Designing a Minibinder Against a Rho Termination Factor N-Terminal Domain-Containing Protein

A lone tryptophan marks this site, its broad ring set among nonpolar side chains on a helix. It belongs to our target, a Rho termination factor N-terminal domain-containing protein from Bacillales, which faces a helical minibinder of 68 residues. All structures and outcomes here are computed predictions, plausible but untested by experiment.

Target sequence: MEYMDIKKIVDWLGADGARAGMRHSKRLTLNELFKIASGLGIKYKSKIKRNELIDLLILQFDKRIEKNIEELGAMNAADLAEYLDRTGCSKEEIIELLESNGFIYKKSESRASLIRHAADQISGVGLFKRIARNTHEQ

Starting binder: DDDDDLEELFREAIRRLRKYRRFLSKSDQKIIDKLIDFLESLVRSYRRGEVSGKEVERVIERLLKRLR

Modelled complex:
Amino acid sequence: MEYMDIKKIVDWLGADGARAGMRHSKRLTLNELFKIASGLGIKYKSKIKRNELIDLLILQFDKRIEKNIEELGAMNAADLAEYLDRTGCSKEEIIELLESNGFIYKKSESRASLIRHAADQISGVGLFKRIARNTHEQ
Amino acid sequence: DDDDDLEELFREAIRRLRKYRRFLSKSDQKIIDKLIDFLESLVRSYRRGEVSGKEVERVIERLLKRLR
């Protein structure tokens, strides 16, 4: 209870407000952010920047994509793109989805382009992973 | 958009957070204190030109809406 409760901060300020507050807070050090992430069981890359970690922490409490990666991978690309668009998810959420699953992307791309890219990559790889898994099952 | 309007909005938000704080549990008081710290830091950044007035205004207005 002495660590910051990000869920409540997001409830009060919204995701955008919490992000802005955390980014500009002088008292919220990178070390404190690592402690918060560890307490939440959140995984991140070894060279994550402070603002990237803040975005990741906020995302945990503003996720709009409800399906897991296996459910997403089971959808064809057109249906998946439509689903992602309908969720209203942020560009940051699409980027996290791509990064957490090892996909390459261009950060400069629009939300719409990232959605199409994510749909193509996830739909294709999901099918491949299922086929590969079936060949290994007894 | 007006600097005076934003500063007044900020002062009102702080006043209401402090009043609301009185009625909360110890753990919720810590949340309010974090909100106050974030707002103060955000307004300082706005004064330095590091964040837009629109962004600060949106944060404060959402907060005031929740406080009623």
């Amino acid at each position: 209870m002495e660590y910051m409760d990000i869920k409540k901060i997001v409830d009060w300020l919204g995701a955008d407000g919490a992000r802005a507050g955390m980014r500009h807070s002088k008292r919220l050090t990178l070390n404190e952010l690592f402690k918060i992430a560890s307490g939440l069981g959140i995984k991140y890359k070894s060279k994550i920047k402070r603002n990237e970690l803040i975005d990741l922490l906020i995302l945990q409490f503003d996720k709009r994509i409800e399906k897991n990666i296996e459910e997403l991978g089971a959808m064809n690309a057109a249906d998946l793109a439509e689903y992602l668009d309908r969720t209203g998810c942020s560009k940051e959420e699409i980027i996290e989805l791509l990064e957490s699953n090892g996909f390459i992307y261009k950060k400069s791309e629009s939300r719409a382009s990232l959605i199409r890219h994510a749909a193509d990559q996830i739909s294709g790889v999901g099918l491949f992973k299922r086929i590969a898994r079936n060949t290994h099952e007894q | 958009d007006d600097d005076d309007d934003l500063e007044e909005l900020f002062r009102e938000a702080i006043r209401r957070l402090r009043k609301y704080r009185r009625f909360l549990s110890k753990s919720d008081q810590k949340i309010i204190d974090k909100l106050i710290d974030f707002l103060e830091s955000l307004v300082r950044s706005y004064r330095r030109g590091e964040v837009s007035g629109k962004e600060v205004e949106r944060v404060i207005e959402r907060l005031l809406k929740r406080l009623r």

Each variant is compared with the baseline, the best design so far. Substitutions are always in the binder.

1. Asp37, on binder helix 2, hydrogen-bonds to target Ser25, and Leu67, on helix 3, rests against target Trp12. Which better describes the variant with Asp37→Thr and Leu67→Thr: a stronger predicted binder than the baseline, or a weaker one? Result: A much weaker one, by prediction. The model finds no reliable placement for it. Less nonpolar cover for the tryptophan may be responsible, but the two substitutions cannot be separated.

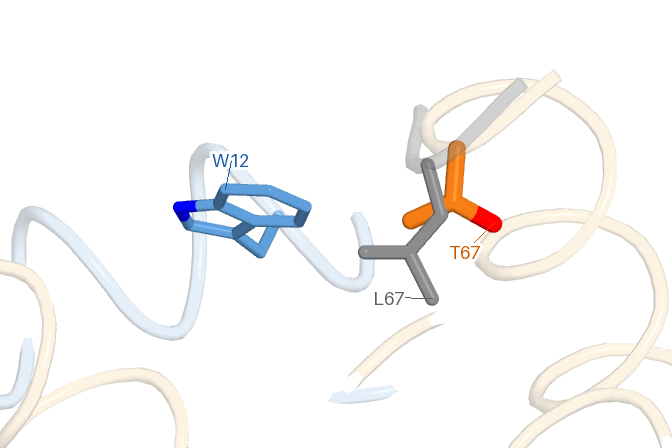
Leu67→Thr beside target Trp12, with the old side chain gray, the new one orange and the target blue. Here and below, any dashes link polar atoms that lie close in one sampled model; only those that persist from model to model count as bonds in the text.

2. Binder Leu42, on helix 2, lies against target Ala20 and His24, while Arg66, on helix 3, meets target Asp11 and Trp12. How would you evaluate the effect of Leu42→Met with Arg66→Ser? Result: Predicted affinity falls sharply, and the starting design stays. No trustworthy bound arrangement emerges. Methionine is more flexible than leucine and serine far shorter than arginine, so either could loosen the packing.

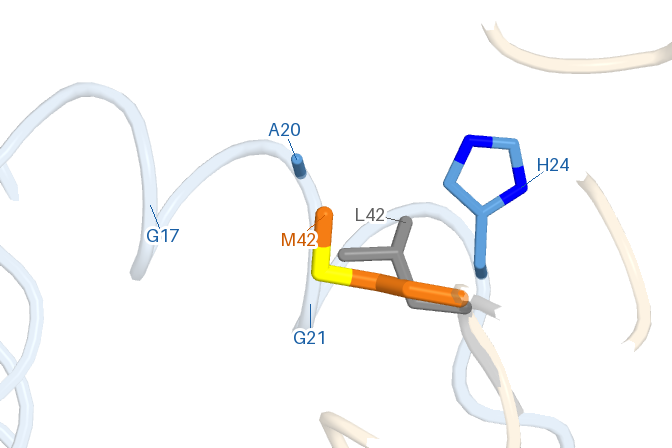
Leu42→Met with target Gly17, Ala20, Gly21 and His24.

3. Take that same contact with target Ala20 and His24 by itself. Does Leu42→Tyr improve predicted binding? Result: No, modelled binding is far worse, and leucine stays. The binder cannot be positioned with confidence, but a rigid ring with a polar tip plausibly fits poorly so near the target helix.

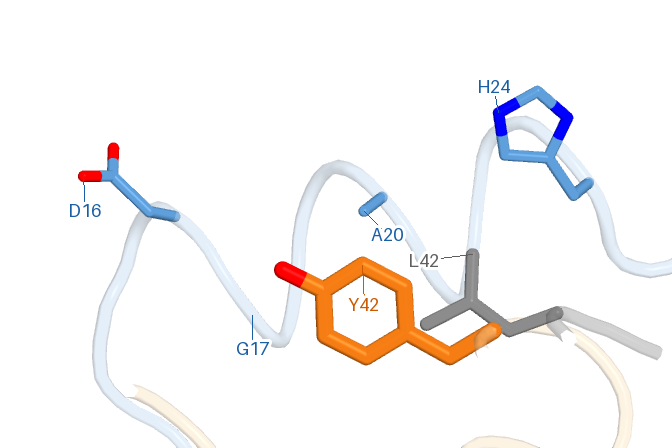
Leu42→Tyr with target Asp16, Gly17, Ala20 and His24.

4. Asp37→Glu lengthens the acid bonded to target Ser25, and Arg66→Lys keeps a positive charge against target Asp11 and Trp12. Is the pair tolerated without loss of predicted affinity? Result: Yes, computed affinity even improves, and both enter the baseline. Glu37 only grazes target Ser25 and Arg27. Lys66 stays against Trp12 and hydrogen-bonds to the Asp11 backbone, while binder Arg62 gains a bond to the Trp12 backbone. These bonds may explain the gain, though neither substitution can claim it alone.

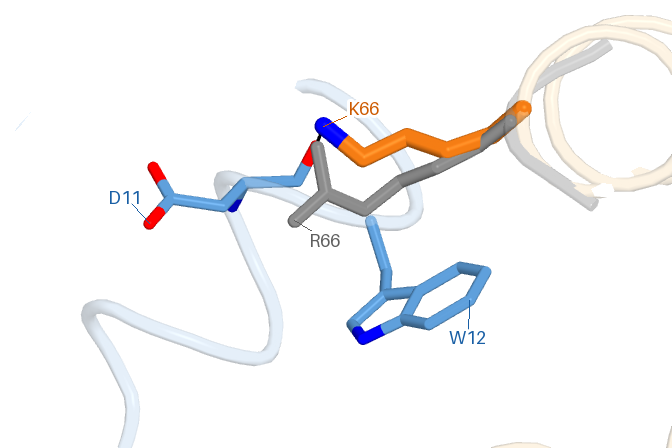
Arg66→Lys with target Asp11 and Trp12.

5. Lys34, on binder helix 2, leans on target Ile9. After the charge reversal Lys34→Asp, does predicted binding go down? Result: No, it is predicted to go up, and Asp34 joins the baseline. The aspartate touches target Met4 and forms a salt bridge with target Arg27. That pairing probably outweighs two costs: binder Asp28 loses its salt bridge to target Lys8, and binder Lys30 now sits near the similarly charged Arg27. In this new baseline, binder Glu37 hydrogen-bonds to target Ser25.

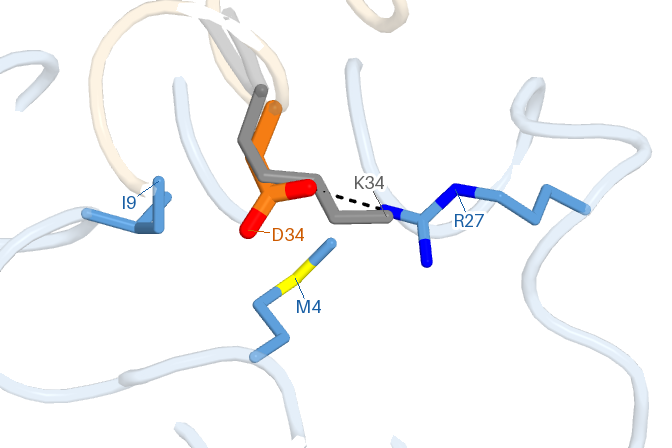
Lys34→Asp with target Met4, Ile9 and Arg27.

6. Binder Arg48, on helix 2, holds its positive charge close to that of target Lys26. Does Arg48→Gln give a stronger predicted binder or a weaker one? Result: Neither; modelled binding is about equivalent, so Arg48 remains. Glutamine makes no consistent target contact, and binder Lys30 is no longer close to target Arg27. Perhaps these repulsions cost little because water screens them.

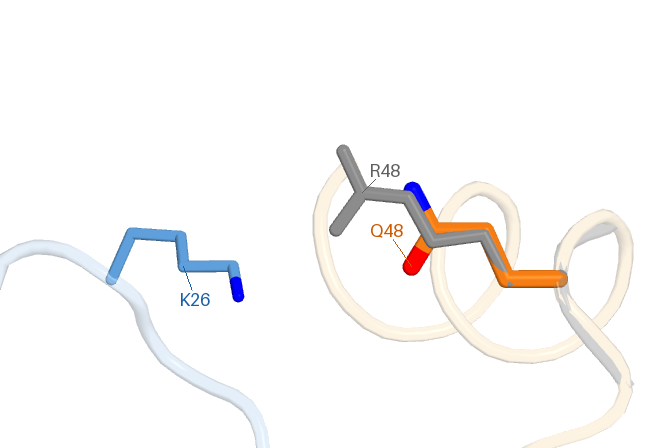
Arg48→Gln with target Lys26.

7. Binder Ser41, on helix 2, just brushes target His24, Ser25 and Lys26. What effect would you expect from Ser41→Glu? Result: No discernible change in predicted affinity, and the baseline stands. Glu41 reaches Lys26, and binder Lys66 settles against target Asp11. However, Lys66 loses its backbone bond there, and binder Glu37 its bond to Ser25, so gains and losses may cancel.

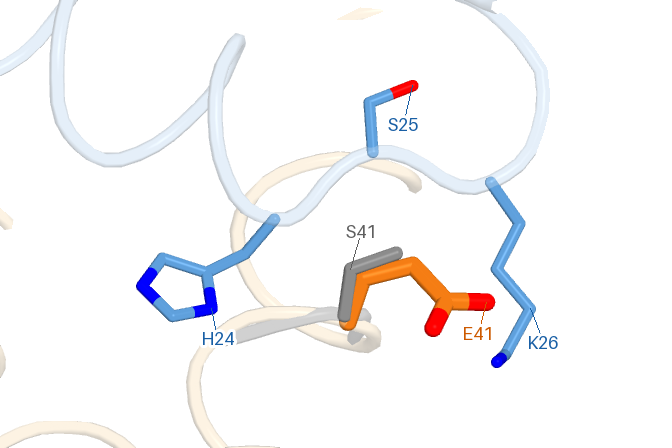
Ser41→Glu with target His24, Ser25 and Lys26.

8. Arg62, on binder helix 3, hydrogen-bonds to the backbone of target Asp11 and Trp12 and lies against Leu13. Does Arg62→Glu make the modelled binding better? Result: No, it is predicted to be far worse, and arginine stays. Glu62 keeps only the Leu13 contact, and binder Glu37 loses its bond to target Ser25. The likely reason is that arginine can donate hydrogen bonds to backbone carbonyls, whereas a charged glutamate cannot.

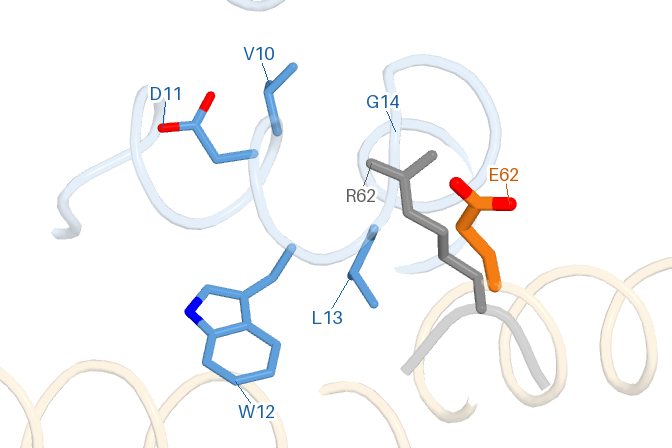
Arg62→Glu with target Asp11, Trp12, Leu13 and their neighbours.

9. Binder Phe38, on helix 2, nestles among target Met4, Ile9, Gly21, Met22 and Ser25. Is Phe38→Tyr, which adds only a hydroxyl, tolerated? Result: No, much of the predicted affinity is lost, and the variant is dropped. There is no dependable complex to inspect, but this snug, largely nonpolar pocket may offer the hydroxyl neither room nor a partner.

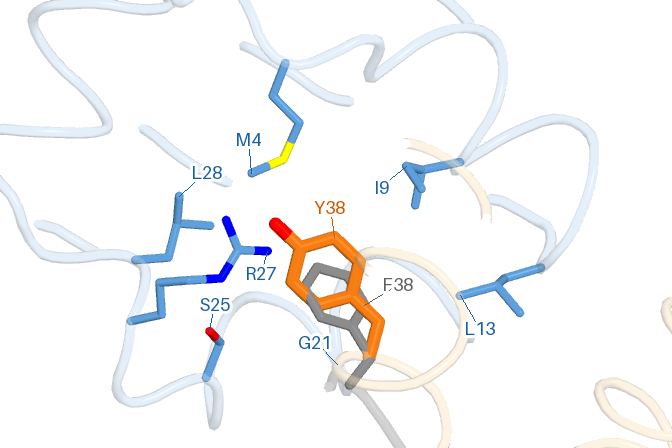
Phe38→Tyr with target residues including Met4, Ile9, Gly21 and Ser25.

10. Glu50, in a binder loop, scarcely reaches target His24. Is the Glu50→Asp variant better described as stronger or weaker in the model? Result: Neither; it is expected to bind about equally, and Glu50 stays. Asp50 is just as marginal a contact, and binder Arg44 comes near the positive target Lys26. Shortening a peripheral acid apparently matters little.

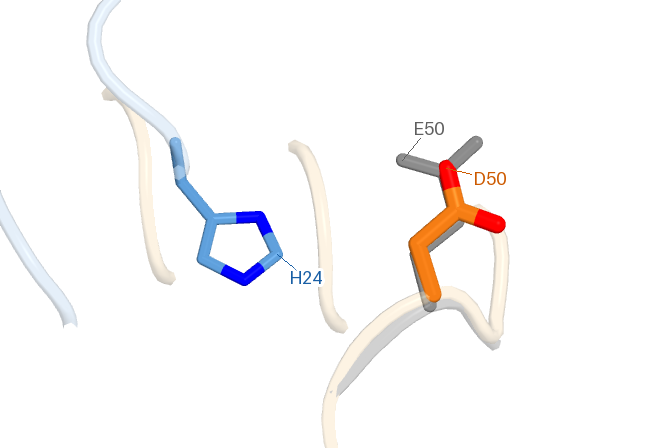
Glu50→Asp with target His24.

11. Return to binder Phe38, in its pocket of target Met4, Ile9, Gly21, Met22 and Ser25. How do you judge the effect of Phe38→Gln? Result: Predicted affinity decreases greatly, so phenylalanine remains. Gln38 still touches Met4, Ile9 and Met22 and bonds to the Met22 backbone, but leaves Gly21 and Ser25. Binder Ser45 and Glu50 also gain hydrogen bonds, while Ile32 and Leu42 lose packing. New polar bonds seem a poor exchange for a ring that fills the pocket.

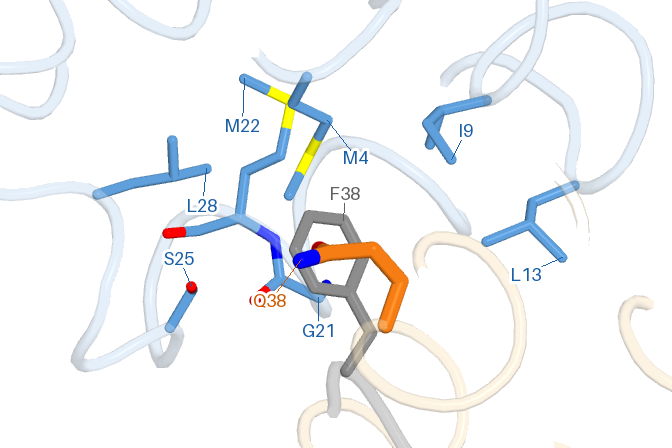
Phe38→Gln with target residues including Met4, Ile9, Gly21 and Met22.

12. Binder Ile32, on helix 2, presses against target Trp12. Does Ile32→Asn help predicted binding? Result: No, computed binding is much worse, and the baseline holds. Asn32 has no lasting contact with the target, although binder Val59 and Arg62 pick up target Gly17 and Gly14, respectively. A small polar amide probably cannot replace the hydrocarbon surface that isoleucine offers the ring.

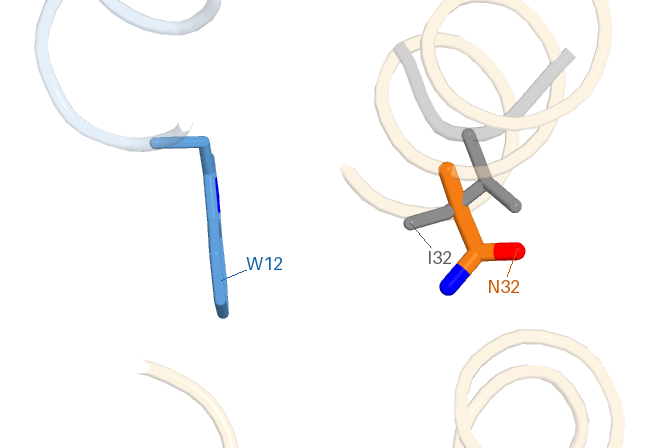
Ile32→Asn with target Trp12.

13. Binder Ser45, on helix 2, touches and hydrogen-bonds to target His24, while Arg62 bonds to the target backbone at Asp11 and Trp12. Do Ser45→Ile and Arg62→Tyr together improve predicted binding? Result: No, it becomes far weaker in the model, and neither is kept. Ile45 still meets His24, and Tyr62 lies across target Trp12, Leu13 and Gly14, but both positions lose their hydrogen bonds. Packing alone seems insufficient, though each substitution's share is unknown.

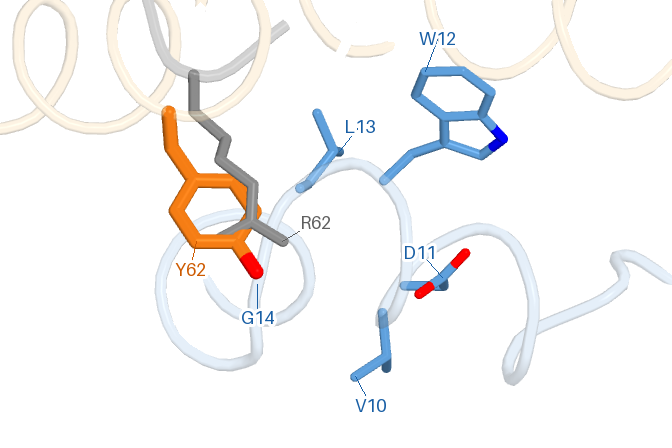
Arg62→Tyr with target residues including Trp12, Leu13 and Gly14.

14. Binder Leu35, on helix 2, spans target Ile9, Trp12 and Leu13, and Ser45 holds target His24. Are Leu35→Ile and Ser45→Gly tolerated together? Result: No, predicted affinity drops steeply, and the baseline is unchanged. Ile35 retains only Trp12, and Gly45 hardly reaches His24. Branching nearer the backbone may spoil the fit at position 35, while glycine gives up a hydrogen bond and may destabilize the helix.

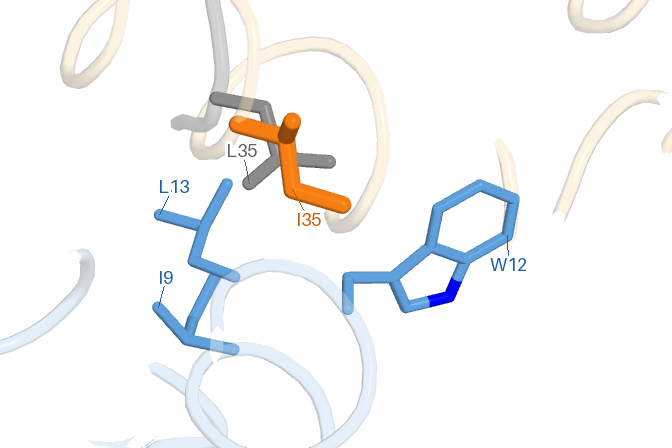
Leu35→Ile with target Ile9, Trp12 and Leu13.

15. Binder Glu37 bonds to target Ser25, and Leu63, on helix 3, covers target Trp12 and Leu13. After Glu37→Arg and Leu63→Met, does predicted binding go down? Result: Yes, the predicted fall is large, and both are discarded. Arg37 brings a positive charge close to target Arg27, and Met63 keeps Leu13 but loses Trp12. Repulsion, poorer packing or both could be responsible.

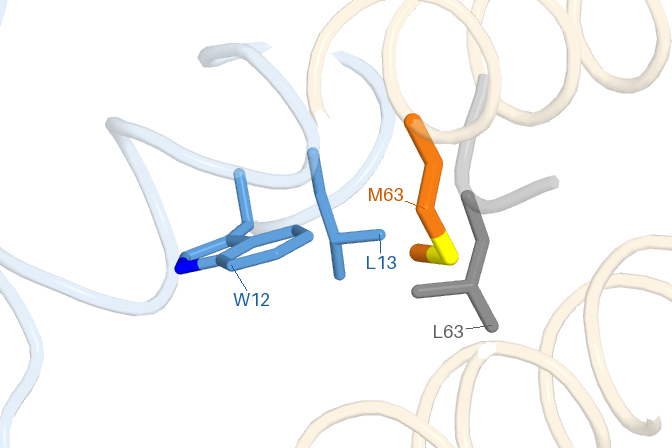
Leu63→Met with target Trp12 and Leu13.

16. In the present baseline, binder Leu42 contacts target Ala20, Gly21 and His24. In this setting, does Leu42→Tyr give a stronger predicted binder or a weaker one? Result: A far weaker one, as computed, so leucine stays. Tyr42 keeps only Ala20. Despite some new contacts from helix 3, binder Ile32 leaves target Trp12, and Glu37 and Phe38 leave target Ser25, suggesting that the bulky ring shifts helix 2.

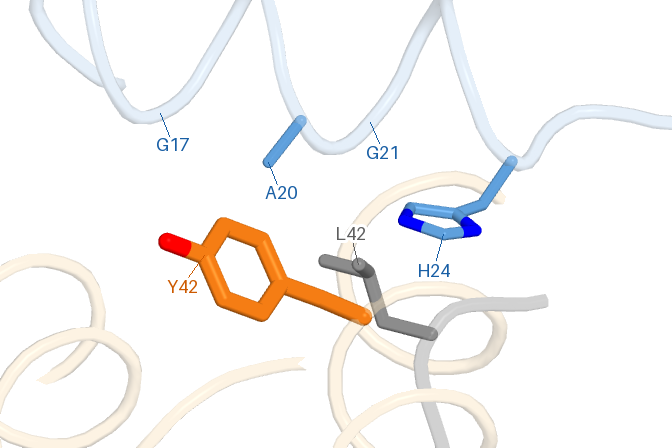
Leu42→Tyr with target Gly17, Ala20, Gly21 and His24.

The best design is variant 5, carrying Lys34→Asp, Asp37→Glu and Arg66→Lys. It is predicted to bind far better than the start, with a confidently modelled interface.

Final binder: DDDDDLEELFREAIRRLRKYRRFLSKSDQKIIDDLIEFLESLVRSYRRGEVSGKEVERVIERLLKKLR

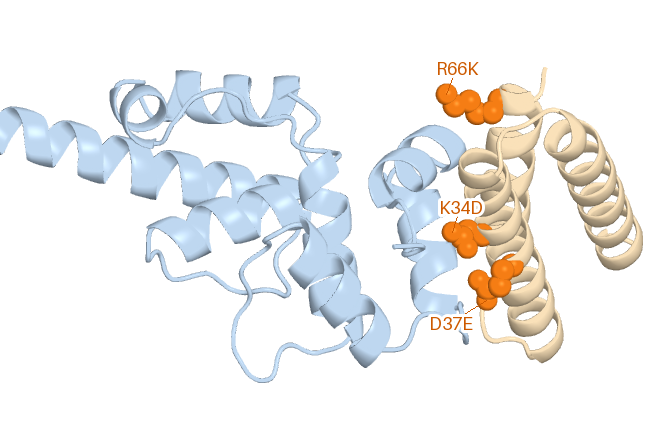
The final complex, with the target pale blue, the binder pale orange and the side chains that differ from the start as orange spheres.

So what does this target want? The predictions favor a closely fitted nonpolar centre: binder Ile32, Leu35, Leu63 and Leu67 around target Trp12, Phe38 in the pocket by target Met4, Ile9 and Met22, and Leu42 against target Ala20, Gly21 and His24. Single substitutions support Ile32, Phe38 and Leu42, while the other three rest on paired changes.

Around that centre, they favor hydrogen-bond donors for the target backbone, especially binder Arg62, and an acid at position 34 facing target Arg27. Binder Lys66, Glu37 and Ser45 also appear suitable, on less direct evidence. They argue against polar replacements in the centre, tyrosine at 38 or 42, an acid at 62 and possibly a positive charge at 37, and they show little to gain from the peripheral changes tried at 41, 48 and 50.